Nanobody mutations against a Bacteroidales acyltransferase

The surface that the starting nanobody covered on this Bacteroidales acyltransferase combined a patch of aromatic and aliphatic side chains with neighbouring acidic and basic ones. All structures and binding outcomes described here were computational predictions, not assay measurements.

Target sequence: MKLYQYIKPFFTSYLLNYFISYIPFWGVRKFFYKIVGIHLDTRSILDMGCYFIAPHKLTIGKYTHINRKCMLDARGYIKIGNNVSISHQVTLCSASHDFQSPTFDYISAPIIIEDNVWIGLNATILQGVTIREGCIIAAGSIVTKETEPYGVYAGIPAKKISTRNKNIQYNCTKFAYYRNFRKPYFK

Starting nanobody: QVQLVESGGGSVQAGGSLRLSCAASGVTDSIYSMGWFRQAPGKQREFVAAIRPNSGRTYYADSVKGRFTITRDNAKNTMYLQMDSLKPEDTAVYYCNAYLFDSDKRLGEYWGQGTQVTVSS

Computed backbone of the complex, before any changes:
Amino acid sequence: MKLYQYIKPFFTSYLLNYFISYIPFWGVRKFFYKIVGIHLDTRSILDMGCYFIAPHKLTIGKYTHINRKCMLDARGYIKIGNNVSISHQVTLCSASHDFQSPTFDYISAPIIIEDNVWIGLNATILQGVTIREGCIIAAGSIVTKETEPYGVYAGIPAKKISTRNKNIQYNCTKFAYYRNFRKPYFK
Amino acid sequence: QVQLVESGGGSVQAGGSLRLSCAASGVTDSIYSMGWFRQAPGKQREFVAAIRPNSGRTYYADSVKGRFTITRDNAKNTMYLQMDSLKPEDTAVYYCNAYLFDSDKRLGEYWGQGTQVTVSS
């Protein structure tokens, strides 16, 4: 058994999640997130207190803002697109066990969050779920199945309750720059 | 290198049919998902359809449900979009999109170059 297989989980379980994620300066957190293998576009921002499992399997596009204390379990891979807003305390859990397995077999499947998605606070996204472009996931919802583009989903389990206006004219990271001690781009 | 190559685009009269193909080459591990997007001039790119190779599950935009059918040939890493009952508003450049695992077991998103579909009244 290779030593790195024993030591690496220790670093991600303790140093990354309980020290690095609480460093208040985004530039410093970003530097360490890239070192631990998160594929992060520099124009995206993760707020303090996020918890990671398998960060090297996490990919985040541009102009995406992930708010405080999100749980990002990427053991089954997580791919987050562009201009995605993920609110406080959202859980992305890409791993589980097969409830039909008499031996509690491990399963995992990718979570894919496409462009312009907005996920409300305390929502949970389960393994194998694709949240299609432009969707809104209401606060506190548990998403267990794939969504339709520009759908508004709510509940436990989440169901489509409405359709969103396709005319998206915001950039999720614009206001996050102010909160993370960075000047916005001036025109 | 992973390449997605679209074919089958062209011009057709309203009510006609076209079949688009997307062949994936350079795949080093596995295909997780394949799909089609389209972009009309001056409009945002929009989702059309997707398929999961493992389960065969398909997903369609509301605007194309009942008219378009997505299928795949796993042996050739090729996806097809059968477009029936075409309307002038279906005129767009159609792009193949795929989520693939590479040799490093990383999930990546790939796009084709696009193929023009023109539906005249």

Residues are numbered sequentially along each chain, not by an antibody scheme. Each trial mutated the best binder so far, called the parent.

The first trial combined p.Arg52Lys in CDR2 with p.Glu109Arg in CDR3. Arg52 hydrogen-bonded to target Thr130 and formed a salt bridge with Glu146, but lay near the like-charged Arg132. Binder Glu109 only grazed target Lys79. The mutations were predicted to make a better binder, which became the parent. Lys52 kept both bonds and added one to the backbone of target Gly128, while Arg109 paired with target Glu114. Better charge matching probably helped, although neither mutation was tested alone.

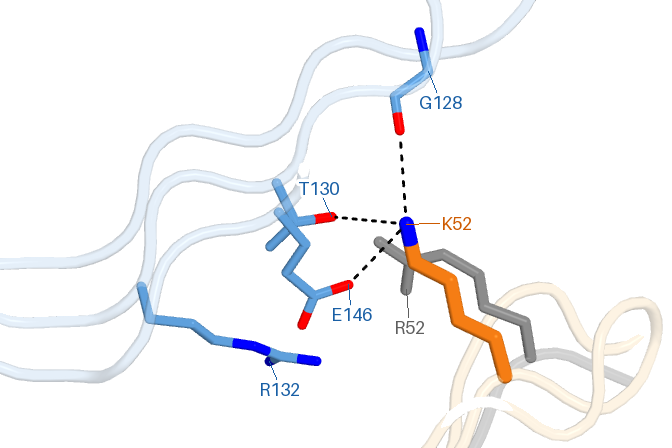
Binder p.Arg52Lys, with the old side chain gray, the new one orange, and target Gly128, Thr130, Arg132 and Glu146 blue. Each close-up shows one of several predicted models, with close polar atoms joined by dashes; the description keeps to bonds found in a majority of the models.

The second trial introduced p.Ser33Glu in CDR1 and p.Asp104Arg in CDR3. Ser33 brushed target Arg132, and Asp104 had no steady contact. With the parent as baseline, predicted affinity rose, and both mutations were kept. Glu33 formed a salt bridge with Arg132, which plausibly outweighed its closeness to the target's acidic Glu146. Arg104 found no lasting partner.

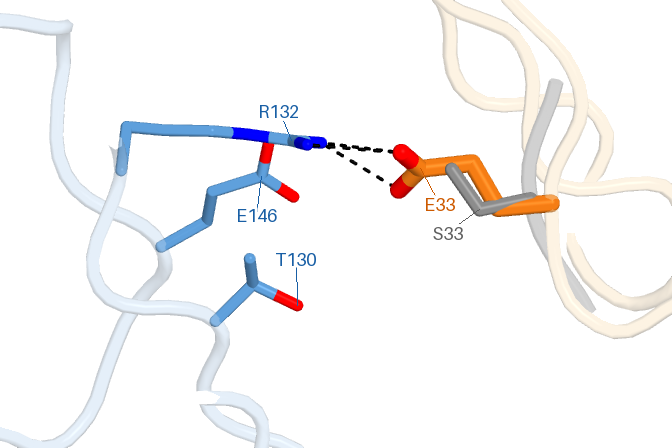
Binder p.Ser33Glu beside target Thr130, Arg132 and Glu146.

The third trial made p.Arg106Asp and p.Leu107Ile in CDR3. Arg106 lay against target His39 and hydrogen-bonded to it, while Leu107 rested on target Lys79, Pro110 and Ile112. The modelled complex showed severely impaired binding, and the parent stayed. The variant could not be placed reliably, so its contacts were unknown. Aspartate may have been too short to reach His39, or isoleucine's branching may have fitted the nonpolar patch poorly.

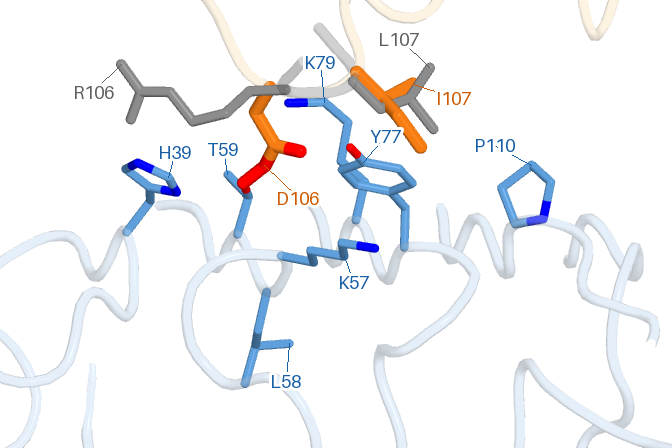
Binder p.Arg106Asp and p.Leu107Ile among target residues including His39, Tyr77, Lys79 and Pro110.

The fourth trial paired p.Tyr99Trp with p.Arg106Tyr, both in CDR3. Tyr99 lay against target Lys79, Ile112 and Glu114 and hydrogen-bonded to the last, while Arg106 held target His39. The pair was expected to weaken binding greatly and was dropped. No dependable pose emerged. Tryptophan is bulkier than tyrosine and lacks its hydroxyl, but losing the arginine could equally have been responsible.

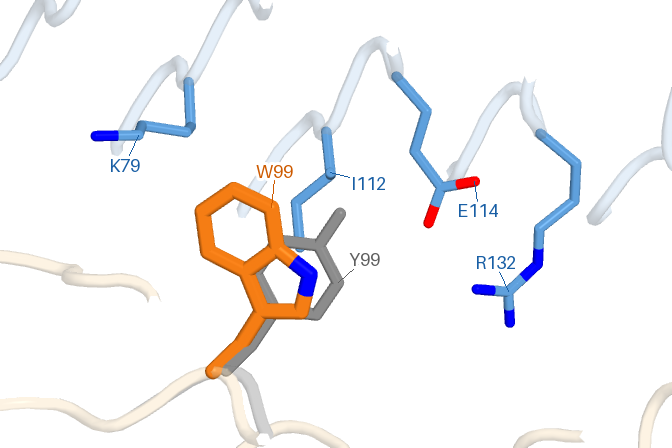
Binder p.Tyr99Trp near target Lys79, Ile112, Glu114 and Arg132.

The fifth trial tested p.Glu33Gln with p.Lys105Met in CDR3. Glu33 paired with target Arg132, and Lys105 made a backbone hydrogen bond to target Tyr77. The variant's predicted hold on the target was far weaker than the parent's, and it was set aside. Its position was uncertain. Neutral glutamine cannot form the salt bridge, a possible cause, though methionine might also have disturbed CDR3.

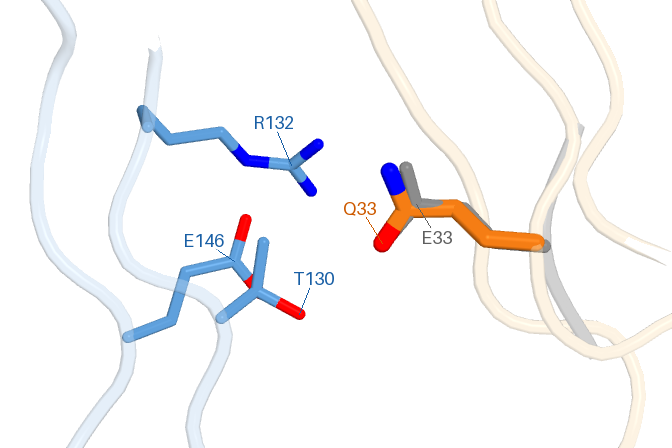
Binder p.Glu33Gln, laid onto the parent's pose, with target Thr130, Arg132 and Glu146.

The sixth trial brought p.Tyr32Asn in CDR1 and p.Tyr59His in CDR2. Tyr32 covered target Pro110 and Ile112, and Tyr59 leaned on target Glu146. The binder was predicted to be about as good as the parent, which was retained. Asn32 kept only Pro110, and His59 skimmed target Glu146, Thr147 and Glu148. Hydrogen bonds gained from binder Glu33 and Lys52 to target Thr130 may have offset the lost packing.

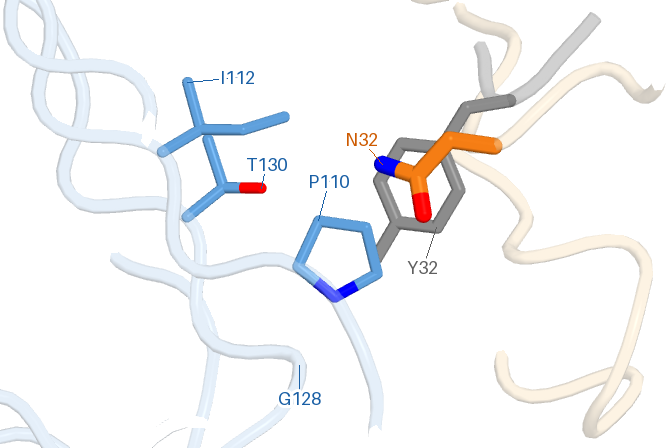
Binder p.Tyr32Asn with target Pro110, Ile112, Gly128 and Thr130.

The seventh trial combined p.Tyr59Asn and p.Arg109Ile. Tyr59 touched target Glu146, while Arg109 lay along target Glu114 in a salt bridge. Computed affinity fell steeply, so the parent remained. No pose was trustworthy. Since position 59 had just tolerated histidine, the likelier cause was a hydrocarbon replacing the charged partner of Glu114.

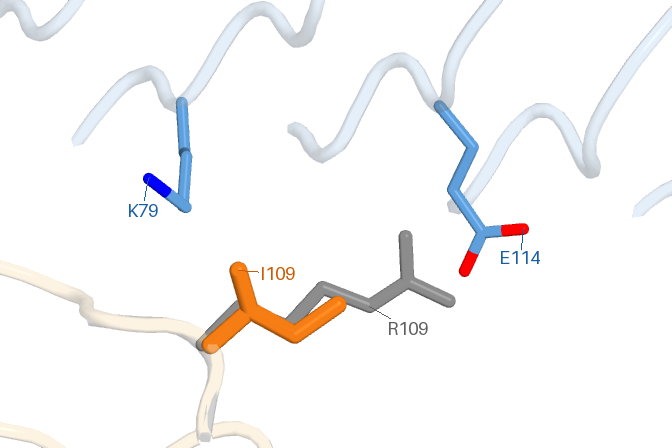
Binder p.Arg109Ile, laid onto the parent's pose, with target Lys79 and Glu114.

The eighth trial made p.Tyr99Arg and p.Lys105Arg. Tyr99 spanned target Lys79, Ile112 and Glu114, and Lys105 had its backbone bond to target Tyr77. Modelled binding was badly impaired, and neither mutation was kept. The variant had no well-defined placement. Because lysine to arginine preserves charge, suspicion fell mainly on losing the ring at 99 and putting a positive charge near Lys79.

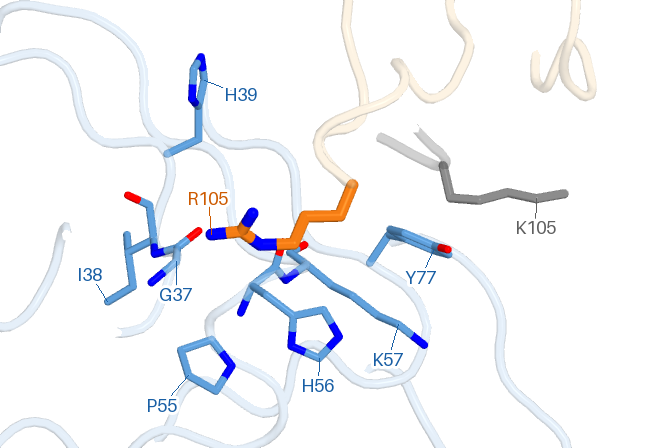
Binder p.Lys105Arg, laid onto the parent's pose, with target residues including His39, His56 and Tyr77.

The ninth trial introduced p.Arg106Glu and p.Gly108Ala in CDR3. Arg106 was bonded to target His39, and Gly108 scarcely reached target Lys79. The mutations were expected to weaken binding and were discarded. Glu106 still lay against His39 but without the hydrogen bond, Ala108 gained nothing, and binder Leu107 lost contact with Lys79. Those losses may explain the decline.

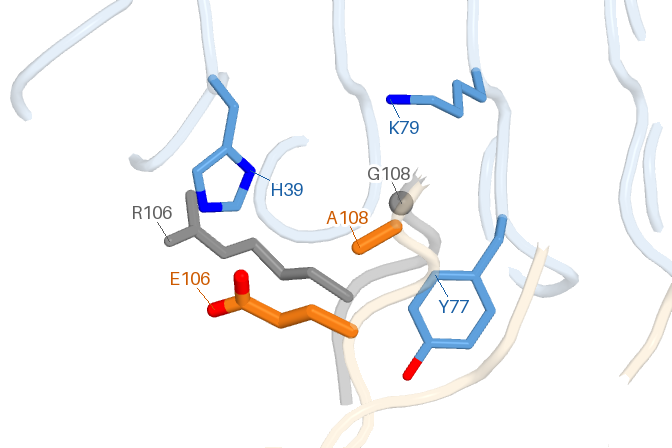
Binder p.Arg106Glu and p.Gly108Ala with target His39, Tyr77 and Lys79.

The tenth trial tested p.Leu107Gly and p.Arg109Thr. Leu107 sat on target Lys79, Pro110 and Ile112, and Arg109 paired with target Glu114. The predicted association was much weaker than the parent's, and the variant was abandoned. It yielded no credible pose, presumably because nonpolar packing and a salt bridge were removed together.

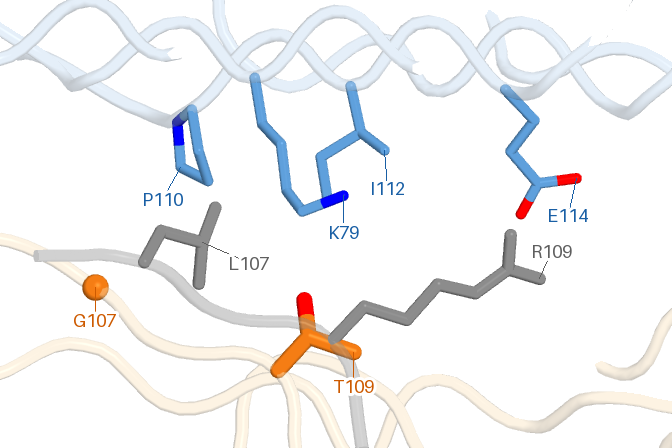
Binder p.Leu107Gly and p.Arg109Thr with target Lys79, Pro110, Ile112 and Glu114.

The eleventh trial paired p.Pro53Val in CDR2 with p.Gly108Glu. Pro53 had no steady contact, and Gly108 lay at the edge of target Lys79. The result was predicted to be a better binder and became the parent. Val53 stayed clear of the target, whereas Glu108 formed a salt bridge with Lys79, the likeliest source of the gain. Binder Lys52 picked up a hydrogen bond to target Thr130 but also neared the like-charged Arg132.

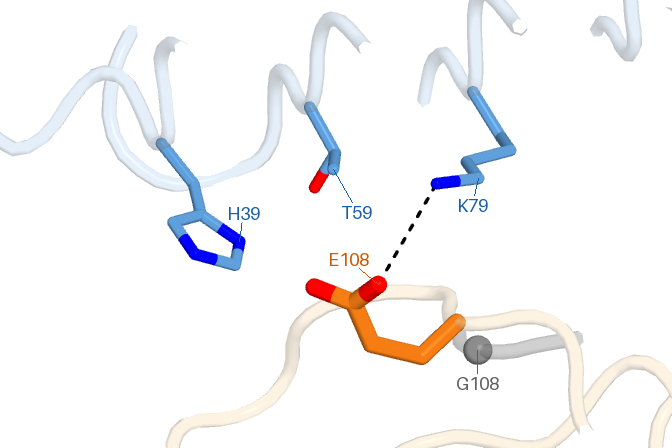
Binder p.Gly108Glu near target His39, Thr59 and Lys79.

The twelfth trial made p.Tyr32Arg and, in CDR3, p.Phe101Leu. Tyr32 rested on target Pro110 and Ile112, and Phe101 on target Tyr77. Predicted affinity dropped, and the parent stood. Leu101 kept Tyr77, and Arg32 touched Tyr77 and Pro110, but binder Leu107 lost Pro110 and Ile112. A long, charged side chain may have unsettled this nonpolar patch, despite hydrogen bonds gained at target Thr130 and Gly128.

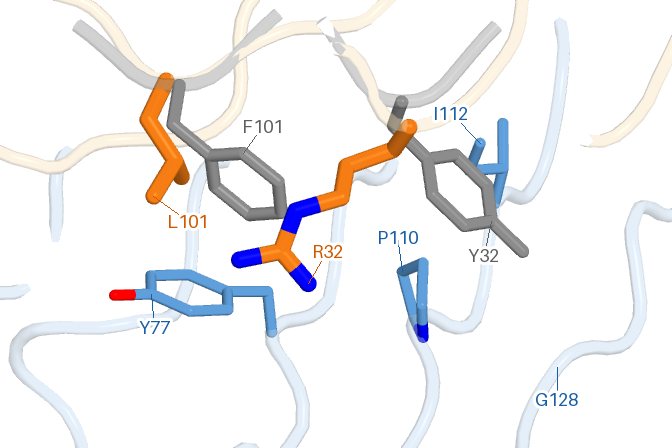
Binder p.Tyr32Arg and p.Phe101Leu with target Tyr77, Pro110, Ile112 and Gly128.

The thirteenth trial combined p.Tyr59Phe with p.Phe101Leu. Tyr59 lay on target Glu146, and Phe101 on target Tyr77. The complex showed improved binding in the model, and both mutations were carried forward. Each new residue kept its predecessor's contact. Binder Glu33 and Lys52 gained hydrogen bonds to target Thr130 and Gly128, respectively, and framework Phe47 met target Arg132, though some packing on Pro110 and Ile112 was lost. A small shift in seating may have helped. Leucine's acceptance here suggested that Arg32 had caused the previous decline.

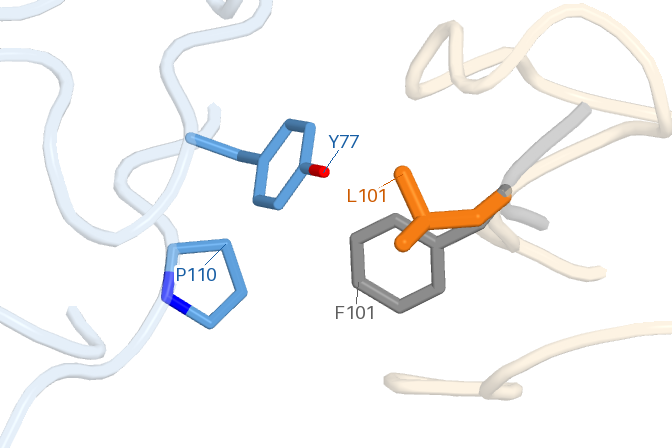
Binder p.Phe101Leu beside target Tyr77 and Pro110.

The fourteenth trial introduced p.Tyr32Phe, p.Phe59Gly and p.Leu101Val. The old residues touched target Pro110, Glu146 and Tyr77, respectively. Together the mutations were expected to strengthen binding, and the variant became the parent. Phe32 and Val101 kept those contacts, Gly59 made none, and binder Leu107 gained packing on target Pro110 and Ile112. Smaller neighbours perhaps let the leucine settle closer, but no single mutation could be credited.

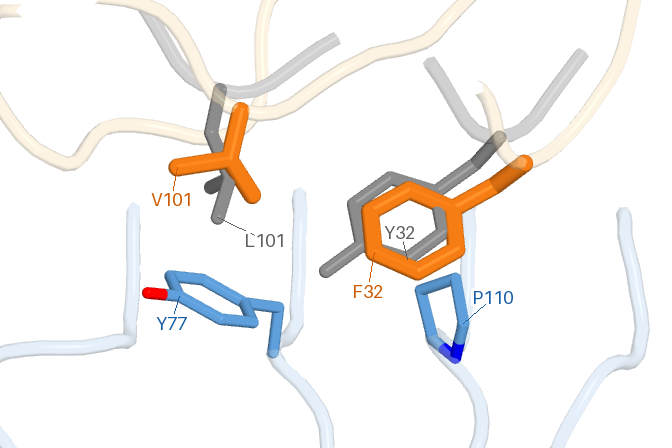
Binder p.Tyr32Phe and p.Leu101Val with target Tyr77 and Pro110.

The fifteenth trial tested p.Phe32Tyr and p.Arg109Thr. Phe32 lay on target Pro110, and Arg109 paired with target Glu114. Predicted binding was weaker than in the parent, which was kept. Tyr32 still met Pro110, but Thr109 only brushed target Lys79, and binder Arg57 came against the like-charged target Lys145. The lost salt bridge was the likeliest cause, consistent with the earlier replacements of Arg109.

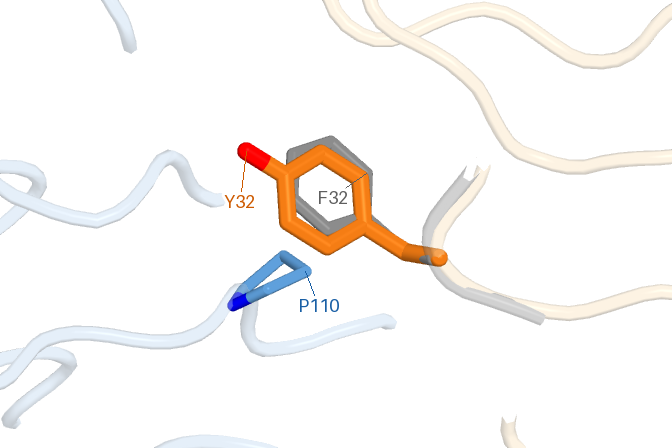
Binder p.Phe32Tyr beside target Pro110.

The best design came from the fourteenth trial. It had a confidently modelled interface and was predicted to bind far better than the start. It carried p.Tyr32Phe, p.Ser33Glu, p.Arg52Lys, p.Pro53Val, p.Tyr59Gly, p.Phe101Val, p.Asp104Arg, p.Gly108Glu and p.Glu109Arg.

Final nanobody: QVQLVESGGGSVQAGGSLRLSCAASGVTDSIFEMGWFRQAPGKQREFVAAIKVNSGRTGYADSVKGRFTITRDNAKNTMYLQMDSLKPEDTAVYYCNAYLVDSRKRLERYWGQGTQVTVSS

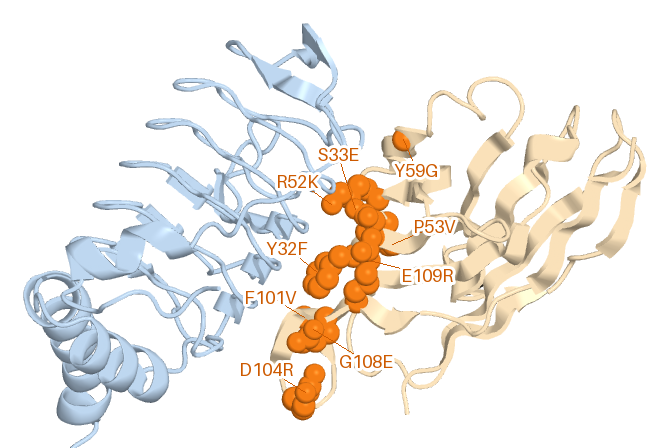
The whole final complex, with the target pale blue, the binder pale orange and side chains that differ from the start as orange spheres.

For this target, the predictions favored nonpolar packing flanked by matched charges. Binder Tyr99 and Leu107, with Phe32 and a modest hydrophobic residue at 101, covered target Tyr77, Lys79, Pro110 and Ile112, while binder Arg106 lay against target His39. Acidic side chains at binder positions 33 and 108 suited target Arg132 and Lys79, and basic ones at 52 and 109 suited target Glu146 and Glu114. Position 59 needed no ring, and the contacts did not show what 53 or 104 contributed. The predictions argued against arginine at 32, against neutralizing Glu33 or Arg109, and against replacing Tyr99, Lys105, Arg106 or Leu107, although each warning rested on mutations made in combination.